# Reviewing an antibody Fv against a DUF4258 domain-containing protein

Target, a DUF4258 domain-containing protein or one domain of it: MVAMKFKCTQYFQAVRTRPDRAMIEDDWILRTLQSPDHEVIQADGRIRRWKRIEEREGRYLRVILLPDGETVHNAFFDRRFKL

Starting Fv: VH: QVQLQQSDAELVKPGASVKISCKASGYTLQVRVIHWVKQKPEQGLEWIGYIAQRIGKTKYNEKFKGKATLTADKSSSTAYMQLNSLTSEDSAVYFCKMKFVAYWGQGTTLTVSS VL: DIVMTQSQKFMSTSLGNRVSVTCKASQNINERLAWFQQKPGQSPKTLIYSADLRHSGVPDRFTGSGSGTDFTLTINNVQSEDLAEYFCQQNYSSPYTFGGGTKLEIK

Backbone model:
């Protein structure tokens, strides 16, 4: 599954075909990039953004960006995240 | 909403340098990536580069390397673009923008006149 | 560099009509294309990103479509405030190049 709407790493491309990741819509990733509910910068410079996804029962999607603030490295539903 | 406020218009002599500022307000996230764009009436729009404000990482259109230098003040939500060795070809309106923010900065008109 | 071509430099229409602005990339850019509106005397405003996603507050009469190399901005039920120039920009590969623009006039 190729990410048509945003720049991403080879790792992201590889893992998004997994059953637990294949159901994550590109639009949800883009919403998380545009208007995250929370943002944290990791020690290595990568950026974590979370967004509540109403279509998935209000679960929080975590999206990981490279330090360039543009390239998506990972996306998954983060069951442990709490605001 | 998020607003990008740019510094005032500049009238300068050839060979001089200018520093244009872009300050974001109403934006609550830590990471700001500021893009800079040049507009000339008959030549359209050109992407200059970006700066990831918090970490200072930059990327430039090769055409503008040596002409433009992008910097940012981490504490003040302000990004800067310095233009060096100005010529009449640098006369244009310069905009700052963020990828996911609808309204661009209001623009800064630069006039280079001998 | 990826060349973005807007073959229609000028377009004229009447209120209530549908118009389509086209943008062609010199190579595949997936769906990594944005559309901007610039009204006379104003700075640009983002309408569409990622080919077909409207920015918040943009009327749904603006729609984007296309993938690969051929992209379209469609304005349904054209209103007088749509008098503007429309630009595309790719963000697939640096430098992030713009189309030459399409000026829309309302009769």

The site on the target combined a helical face from Asp27 to Gln34, strands bearing Glu39, Ile41, Ile47 and Arg49, and loops at Val2–Lys7 and Pro67–Glu70. At the start, the light chain lay mainly against the N-terminal loop and the helix, while the heavy chain reached the strands, Pro67 and the end of the helix.

All structures and binding outcomes here were computed, and none was measured. Numbering is sequential along each chain and follows no antibody scheme.

## Heavy-chain p.Arg32Asn + p.Val33Gln

Incorporating heavy-chain p.Arg32Asn + p.Val33Gln was predicted to boost affinity. In CDR-H1, Arg32 had made no stable contact, and Val33 had only grazed target Asp68 and Gly69. The new asparagine hydrogen-bonded to target Arg49, and the glutamine to Glu70 and the Asp68 backbone.

Neutral amides can donate and accept hydrogen bonds, which plausibly suited this mixture of charges. The pose also shifted, taking heavy-chain Leu29 and Gln30 off target Glu39, so neither change could be credited alone. Both were carried forward.

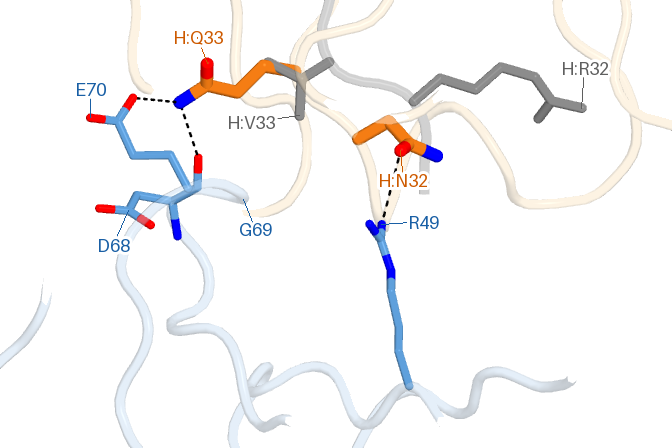
Heavy-chain p.Arg32Asn + p.Val33Gln with target Arg49, Asp68, Gly69 and Glu70; close-ups show old side chains in gray, new ones in orange and target residues in blue. These views use one predicted model apiece and draw its polar contacts as dashes; some don't hold up in repeat predictions, and the text doesn't count them.

## Light-chain p.Asp52Trp + p.His55Trp

According to the model, light-chain p.Asp52Trp + p.His55Trp likely diminished binding severely. In CDR-L2, Asp52 had formed a salt bridge with target Lys5, despite the nearby negative charge of Asp27, and His55 had rested on target Gln34. No reliable pose emerged, so lost charge pairing and excess bulk remained only possible causes. The pair was dropped.

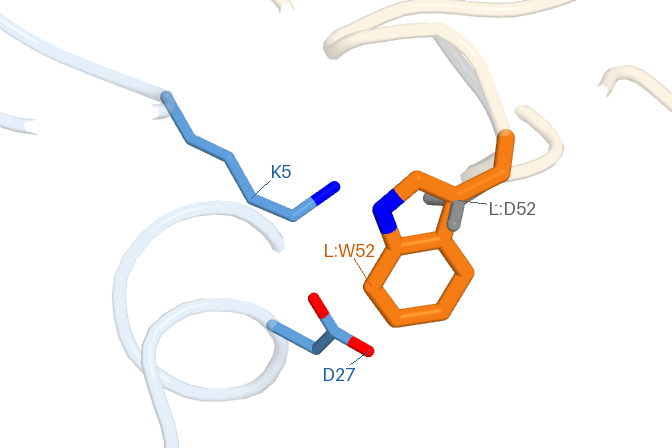
Light-chain p.Asp52Trp, laid onto the earlier pose, with target Lys5 and Asp27.

## Light-chain p.Leu53Arg

Light-chain p.Leu53Arg weakened predicted binding and was rejected. The CDR-L2 leucine had packed against target Asp27 and Leu30. Arginine made a salt bridge to Asp27, but left Leu30 and brought positive charge near target Lys5. The new ion pair apparently did not repay the lost hydrophobic contact and added repulsion.

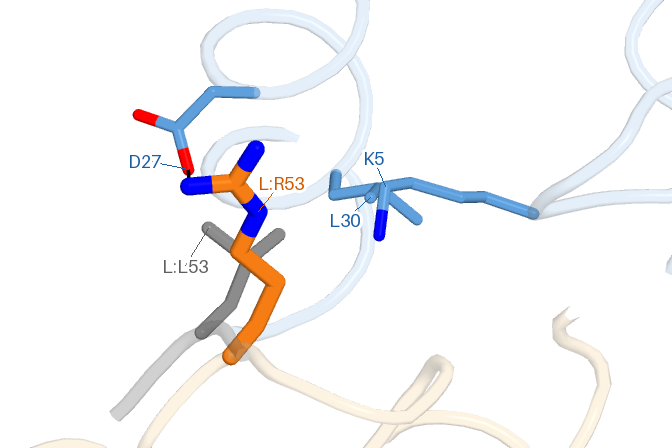
Light-chain p.Leu53Arg with target Lys5, Asp27 and Leu30.

## Heavy-chain p.Ile55Arg + light-chain p.Asp52Trp

With heavy-chain p.Ile55Arg + light-chain p.Asp52Trp, computed binding fell far below the best design so far. The CDR-H2 isoleucine had covered target Pro67 and Asp68, and the aspartate had paired with target Lys5. The complex could not be placed with confidence, and the variant was discarded. Suspicion fell on p.Asp52Trp, common to both such failures, although it was never tested alone.

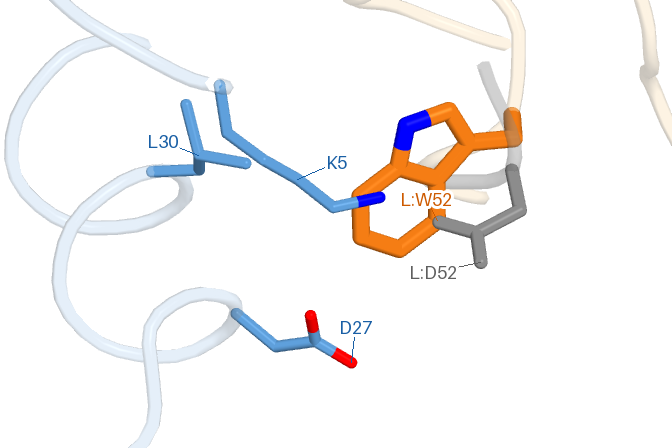
Light-chain p.Asp52Trp with target Lys5, Asp27 and Leu30.

## Heavy-chain p.Val31Arg + light-chain p.Tyr96His

The heavy-chain p.Val31Arg + light-chain p.Tyr96His variant was predicted to bind about equally well and was not adopted. The CDR-H1 valine had packed on target Ile41 and Ile47, with its backbone bonded to Arg49. Arginine instead lay against target Pro36 and paired with Glu39, but approached the like-charged Arg49, so gains and losses may have cancelled. In CDR-L3, histidine gave up only the tyrosine's marginal contact with target Glu70.

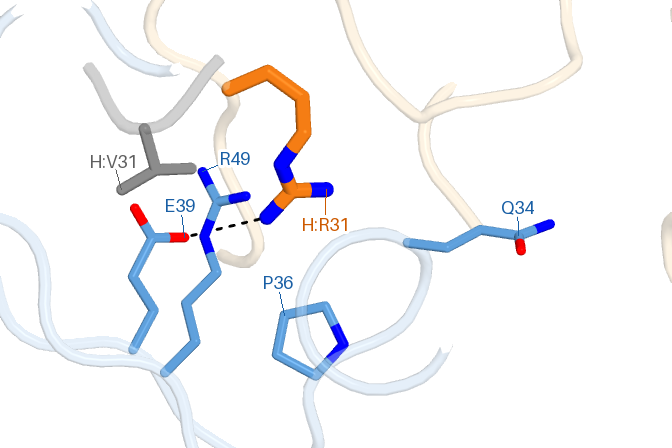
Heavy-chain p.Val31Arg, with the old binder laid onto the new pose, beside target Gln34, Pro36, Glu39 and Arg49.

## Heavy-chain p.Tyr27Ala + p.Arg54Lys

Introducing heavy-chain p.Tyr27Ala + p.Arg54Lys sharply reduced predicted affinity, and neither was kept. Both original residues had only brushed the target around Ile41. Alanine in CDR-H1 made no lasting contact, while lysine in CDR-H2 packed on that isoleucine.

These local differences hardly explained so large a drop. However, heavy-chain Val31, Ile55 and Phe100 lost contacts with target Arg49, Asp68 and Glu70, respectively, suggesting that the chain sat less well overall.

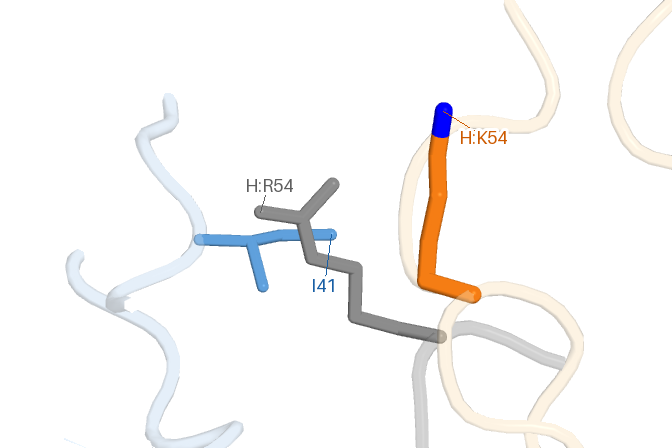
Heavy-chain p.Arg54Lys, with the old binder laid onto the new pose, beside target Ile41.

## Heavy-chain p.Phe100Ala + light-chain p.Tyr92Asp

The model indicated that heavy-chain p.Phe100Ala + light-chain p.Tyr92Asp likely cut binding drastically. The CDR-H3 phenylalanine had contacted target Leu33, Gln34, Leu65 and Glu70, and the CDR-L3 tyrosine had lain on target Val2. The variant yielded no dependable pose and was dropped. Removing two rings from largely nonpolar partners was a plausible cause, but their shares could not be separated.

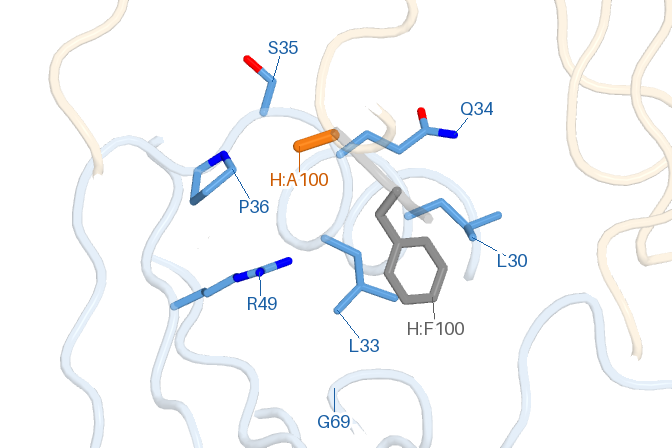
Heavy-chain p.Phe100Ala with target Leu30, Leu33, Gln34, Pro36 and Arg49 among the residues drawn.

## Heavy-chain p.Val101Gln

Heavy-chain p.Val101Gln left modelled binding essentially as it was and was not retained. The CDR-H3 valine had skimmed target Leu33, Gln34 and Arg49, and glutamine skimmed only Gln34. The position seemed too peripheral for this swap to matter.

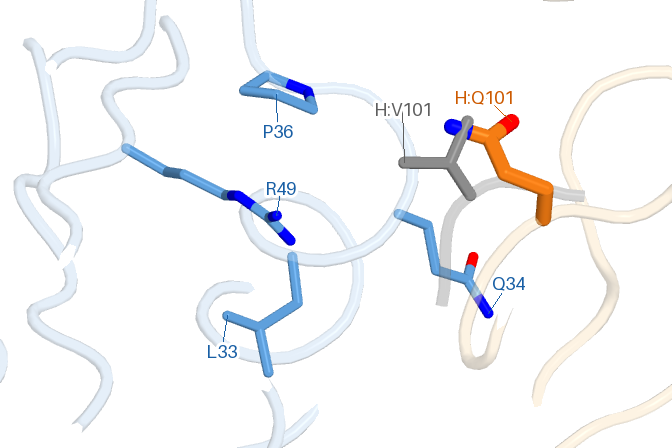
Heavy-chain p.Val101Gln with target Leu33, Gln34, Pro36 and Arg49.

## Light-chain p.Leu53Phe

For light-chain p.Leu53Phe, computed binding improved on the best design so far. Phenylalanine kept the leucine's contacts with target Asp27 and Leu30 and extended along the helix to Arg31 and Gln34. Nearby, light-chain Ser56 gained a backbone hydrogen bond to target Gln34, while light-chain Tyr49 stopped packing there.

Together with the arginine result, this suggested that the helix rewarded broad nonpolar coverage over charge pairing. The change was carried forward.

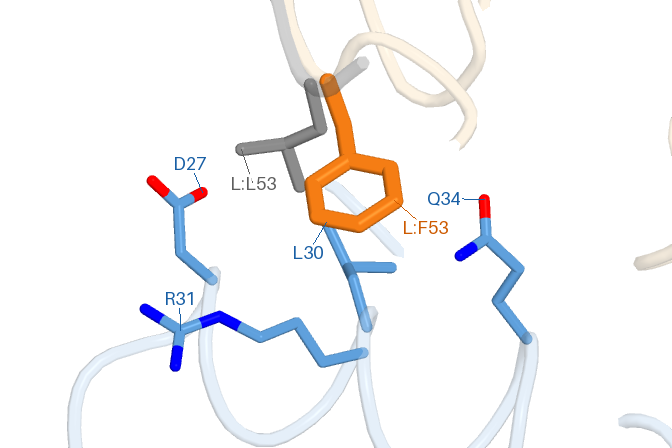
Light-chain p.Leu53Phe with target Asp27, Leu30, Arg31 and Gln34.

## Light-chain p.Asn30Met + p.His55Arg

The light-chain p.Asn30Met + p.His55Arg variant was expected to bind better. In CDR-L1, asparagine had touched only target Met4, whereas the longer, nonpolar methionine also reached Val2. Arginine lost the histidine's hydrogen bond to target Gln34 and scarcely met it. The contacts made methionine the likelier contributor, though it was not isolated. Both changes were carried forward.

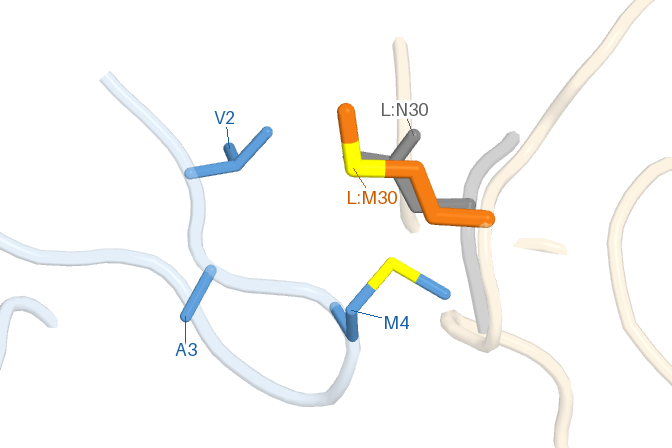
Light-chain p.Asn30Met with target Val2, Ala3 and Met4.

## Light-chain p.Met30Glu + p.Asn91Phe

Incorporating light-chain p.Met30Glu + p.Asn91Phe lowered predicted affinity, and the pair was rejected. Glutamate kept target Met4 but exchanged Val2 for Ala3. Neither residue at CDR-L3 position 91 engaged the target consistently. The pose moved, costing heavy-chain Val31 its contacts with target Ile47 and Arg49, and heavy-chain Gln33 its bond to Glu70. The added ring may have acted indirectly, by altering how the Fv sat.

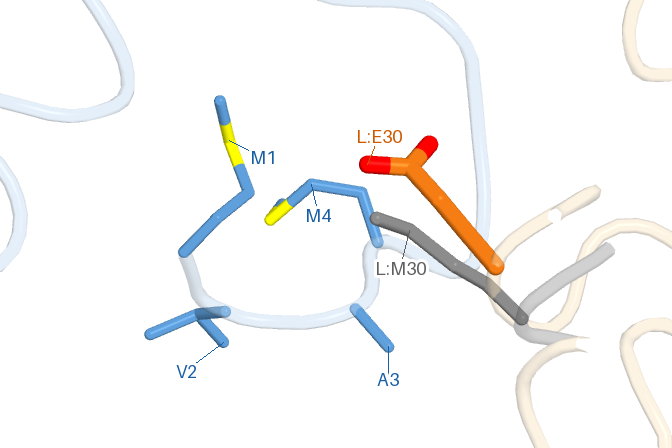
Light-chain p.Met30Glu with target Met1, Val2, Ala3 and Met4.

## Heavy-chain p.Val31Gly

By the model's account, heavy-chain p.Val31Gly likely had little effect on binding, and it was not adopted. Glycine gave up the valine's packing on target Glu39, Ile41 and Ile47 and switched its backbone hydrogen bond from Arg49 to Glu39. Heavy-chain Lys99 also lost its salt bridge to target Glu70. Small gains elsewhere may have compensated, but the valine appeared dispensable.

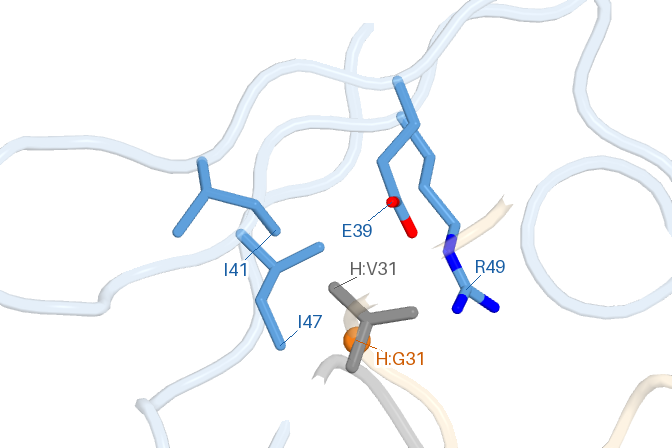
Heavy-chain p.Val31Gly with target Glu39, Ile41, Ile47 and Arg49.

## Light-chain p.Met30Glu + p.Glu31Met

Light-chain p.Met30Glu + p.Glu31Met left predicted binding about level and was set aside. Glutamate at 30 again lost target Val2, but hydrogen-bonded to the Met4 backbone. Methionine at 31 forfeited the salt bridge to target Lys5 while packing on Ala3 and Lys5 and preserving the backbone-to-backbone bond with Met4.

That main-chain pairing may have made the side chains negotiable. Glutamate at 30 was tolerated here, which shifted suspicion for the earlier loss toward p.Asn91Phe.

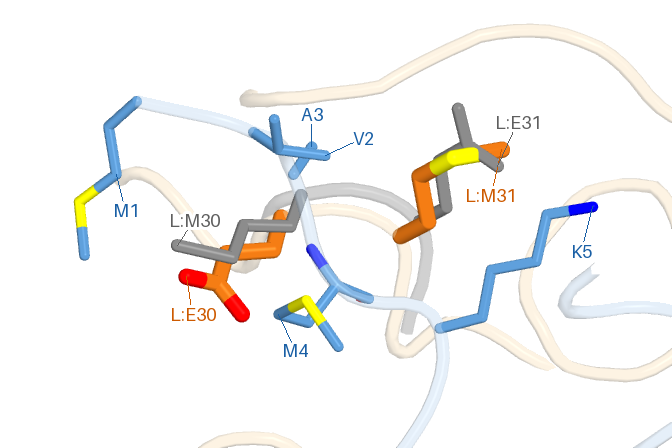
Light-chain p.Met30Glu + p.Glu31Met with target Met1 through Lys5.

## Heavy-chain p.Lys99Gly + light-chain p.Glu31Met

With heavy-chain p.Lys99Gly + light-chain p.Glu31Met, computed binding was far weaker than for the best design so far. The CDR-H3 lysine had paired with target Glu70, and the glutamate with target Lys5. No credible pose was found, and the variant was discarded.

Each salt bridge had been lost before at no evident cost. Losing both may have been too much, or glycine may have loosened CDR-H3.

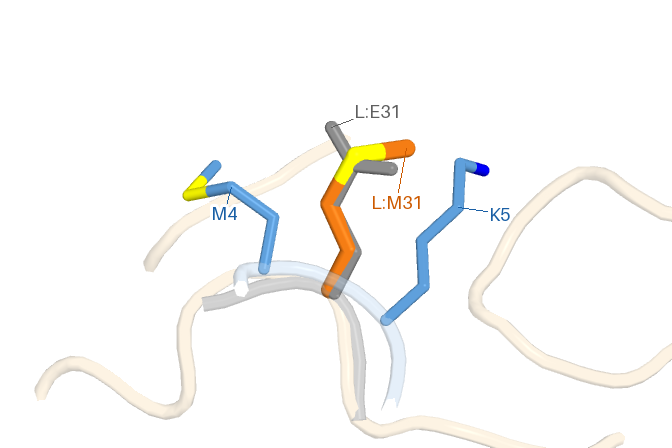
Light-chain p.Glu31Met, laid onto the earlier pose, with target Met4 and Lys5.

## Heavy-chain p.Val31Thr

The heavy-chain p.Val31Thr variant bound about as well in the prediction and was not kept. Threonine, similar in shape to valine, preserved the packing on target Glu39, Ile41 and Ile47 and the backbone bond to Arg49. It added a hydrogen bond to Glu39, which perhaps merely replaced one to water.

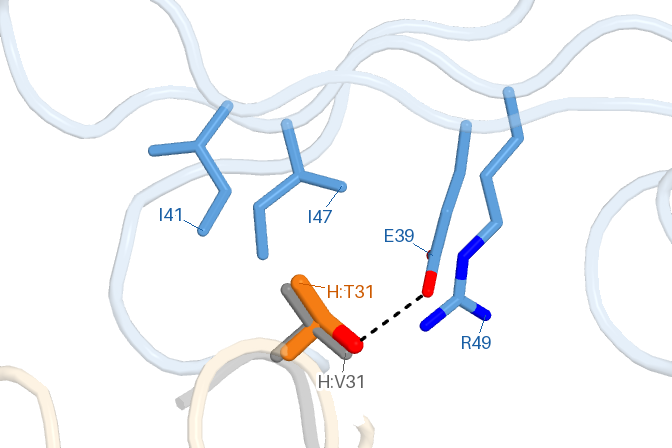
Heavy-chain p.Val31Thr with target Glu39, Ile41, Ile47 and Arg49.

## Heavy-chain p.Phe100His + light-chain p.Met30Val

Introducing heavy-chain p.Phe100His + light-chain p.Met30Val was predicted to reduce affinity, and both were dropped. Histidine retained the contacts with target Leu33 and Glu70 and added a bond to the Glu70 backbone. The shorter valine held target Met4 but not Val2, and light-chain Phe53 slipped off target Gln34. A more polar ring against leucine, reduced reach at the N-terminus, or both could have been responsible.

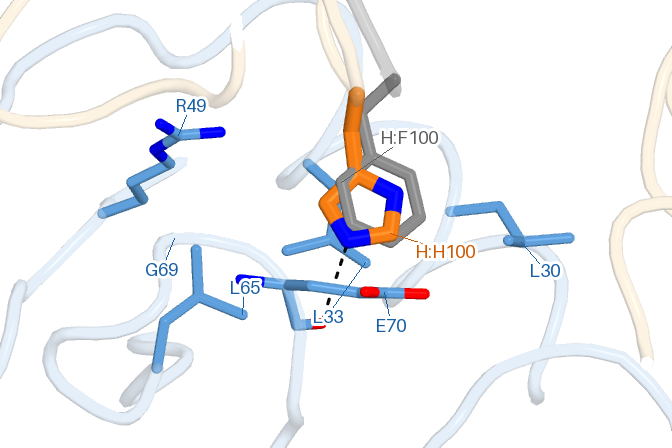
Heavy-chain p.Phe100His with target Leu30, Leu33, Arg49, Leu65, Gly69 and Glu70.

## Heavy-chain p.Val31Leu + light-chain p.Tyr49Phe

In the model, heavy-chain p.Val31Leu + light-chain p.Tyr49Phe likely made no real difference to binding, so neither was adopted. Of the valine's target partners, leucine kept only Ile41. The framework phenylalanine stayed on target Leu30, as tyrosine had, and added Gln34. Heavy-chain Lys99 again lost its salt bridge to target Glu70 without an evident penalty.

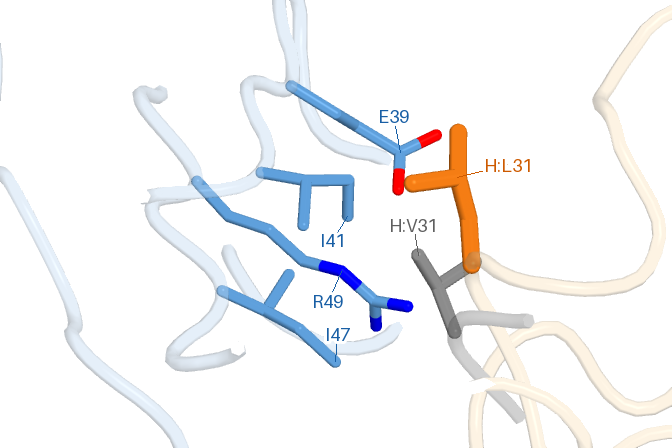
Heavy-chain p.Val31Leu with target Glu39, Ile41, Ile47 and Arg49.

## The resulting design

The best design overall carried heavy-chain p.Arg32Asn + p.Val33Gln and light-chain p.Asn30Met + p.Leu53Phe + p.His55Arg. It was predicted to bind far better than the starting Fv, with a confidently modelled interface.

Final Fv: VH: QVQLQQSDAELVKPGASVKISCKASGYTLQVNQIHWVKQKPEQGLEWIGYIAQRIGKTKYNEKFKGKATLTADKSSSTAYMQLNSLTSEDSAVYFCKMKFVAYWGQGTTLTVSS VL: DIVMTQSQKFMSTSLGNRVSVTCKASQNIMERLAWFQQKPGQSPKTLIYSADFRRSGVPDRFTGSGSGTDFTLTINNVQSEDLAEYFCQQNYSSPYTFGGGTKLEIK

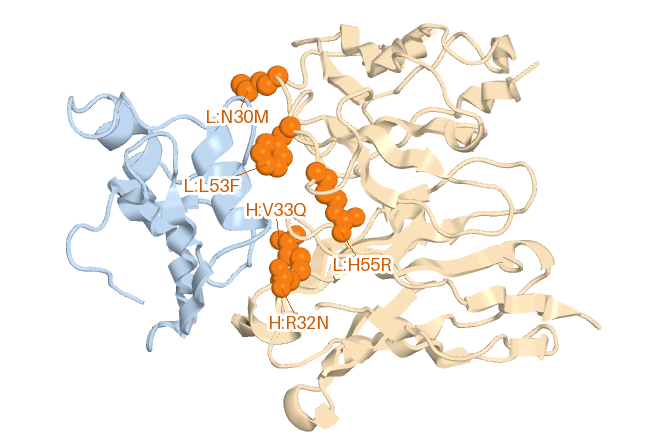
The whole final complex, with the target in pale blue, the binder in pale orange and side chains that differ from the start as orange spheres.

## What the predictions favored for this target

Against the target helix, the predictions favored aromatic coverage: light-chain Phe53 across Asp27, Leu30, Arg31 and Gln34, and heavy-chain Phe100 on Leu33. Position 53 gave the only improvement traced to a single change. At target Arg49 and Asp68–Glu70, they favored the neutral hydrogen-bonding pair of heavy-chain Asn32 and Gln33, with heavy-chain Lys99 and Ile55 left in place.

Along the target's N-terminal loop, the preferred arrangement had light-chain Met30 spanning Val2 and Met4, the backbone of light-chain residue 31 paired with Met4, and light-chain Asp52 facing Lys5. Heavy-chain position 31 tolerated varied side chains without gain, and 101 accepted glutamine.

The predictions argued against arginine at light-chain 53. On the evidence of paired changes only, they also discouraged tryptophan at light-chain 52, a bulky ring at light-chain 91, and trimming heavy-chain Tyr27, Lys99 or Phe100. An extra salt bridge or hydrogen bond often brought no predicted gain, particularly when nonpolar packing was given up for it.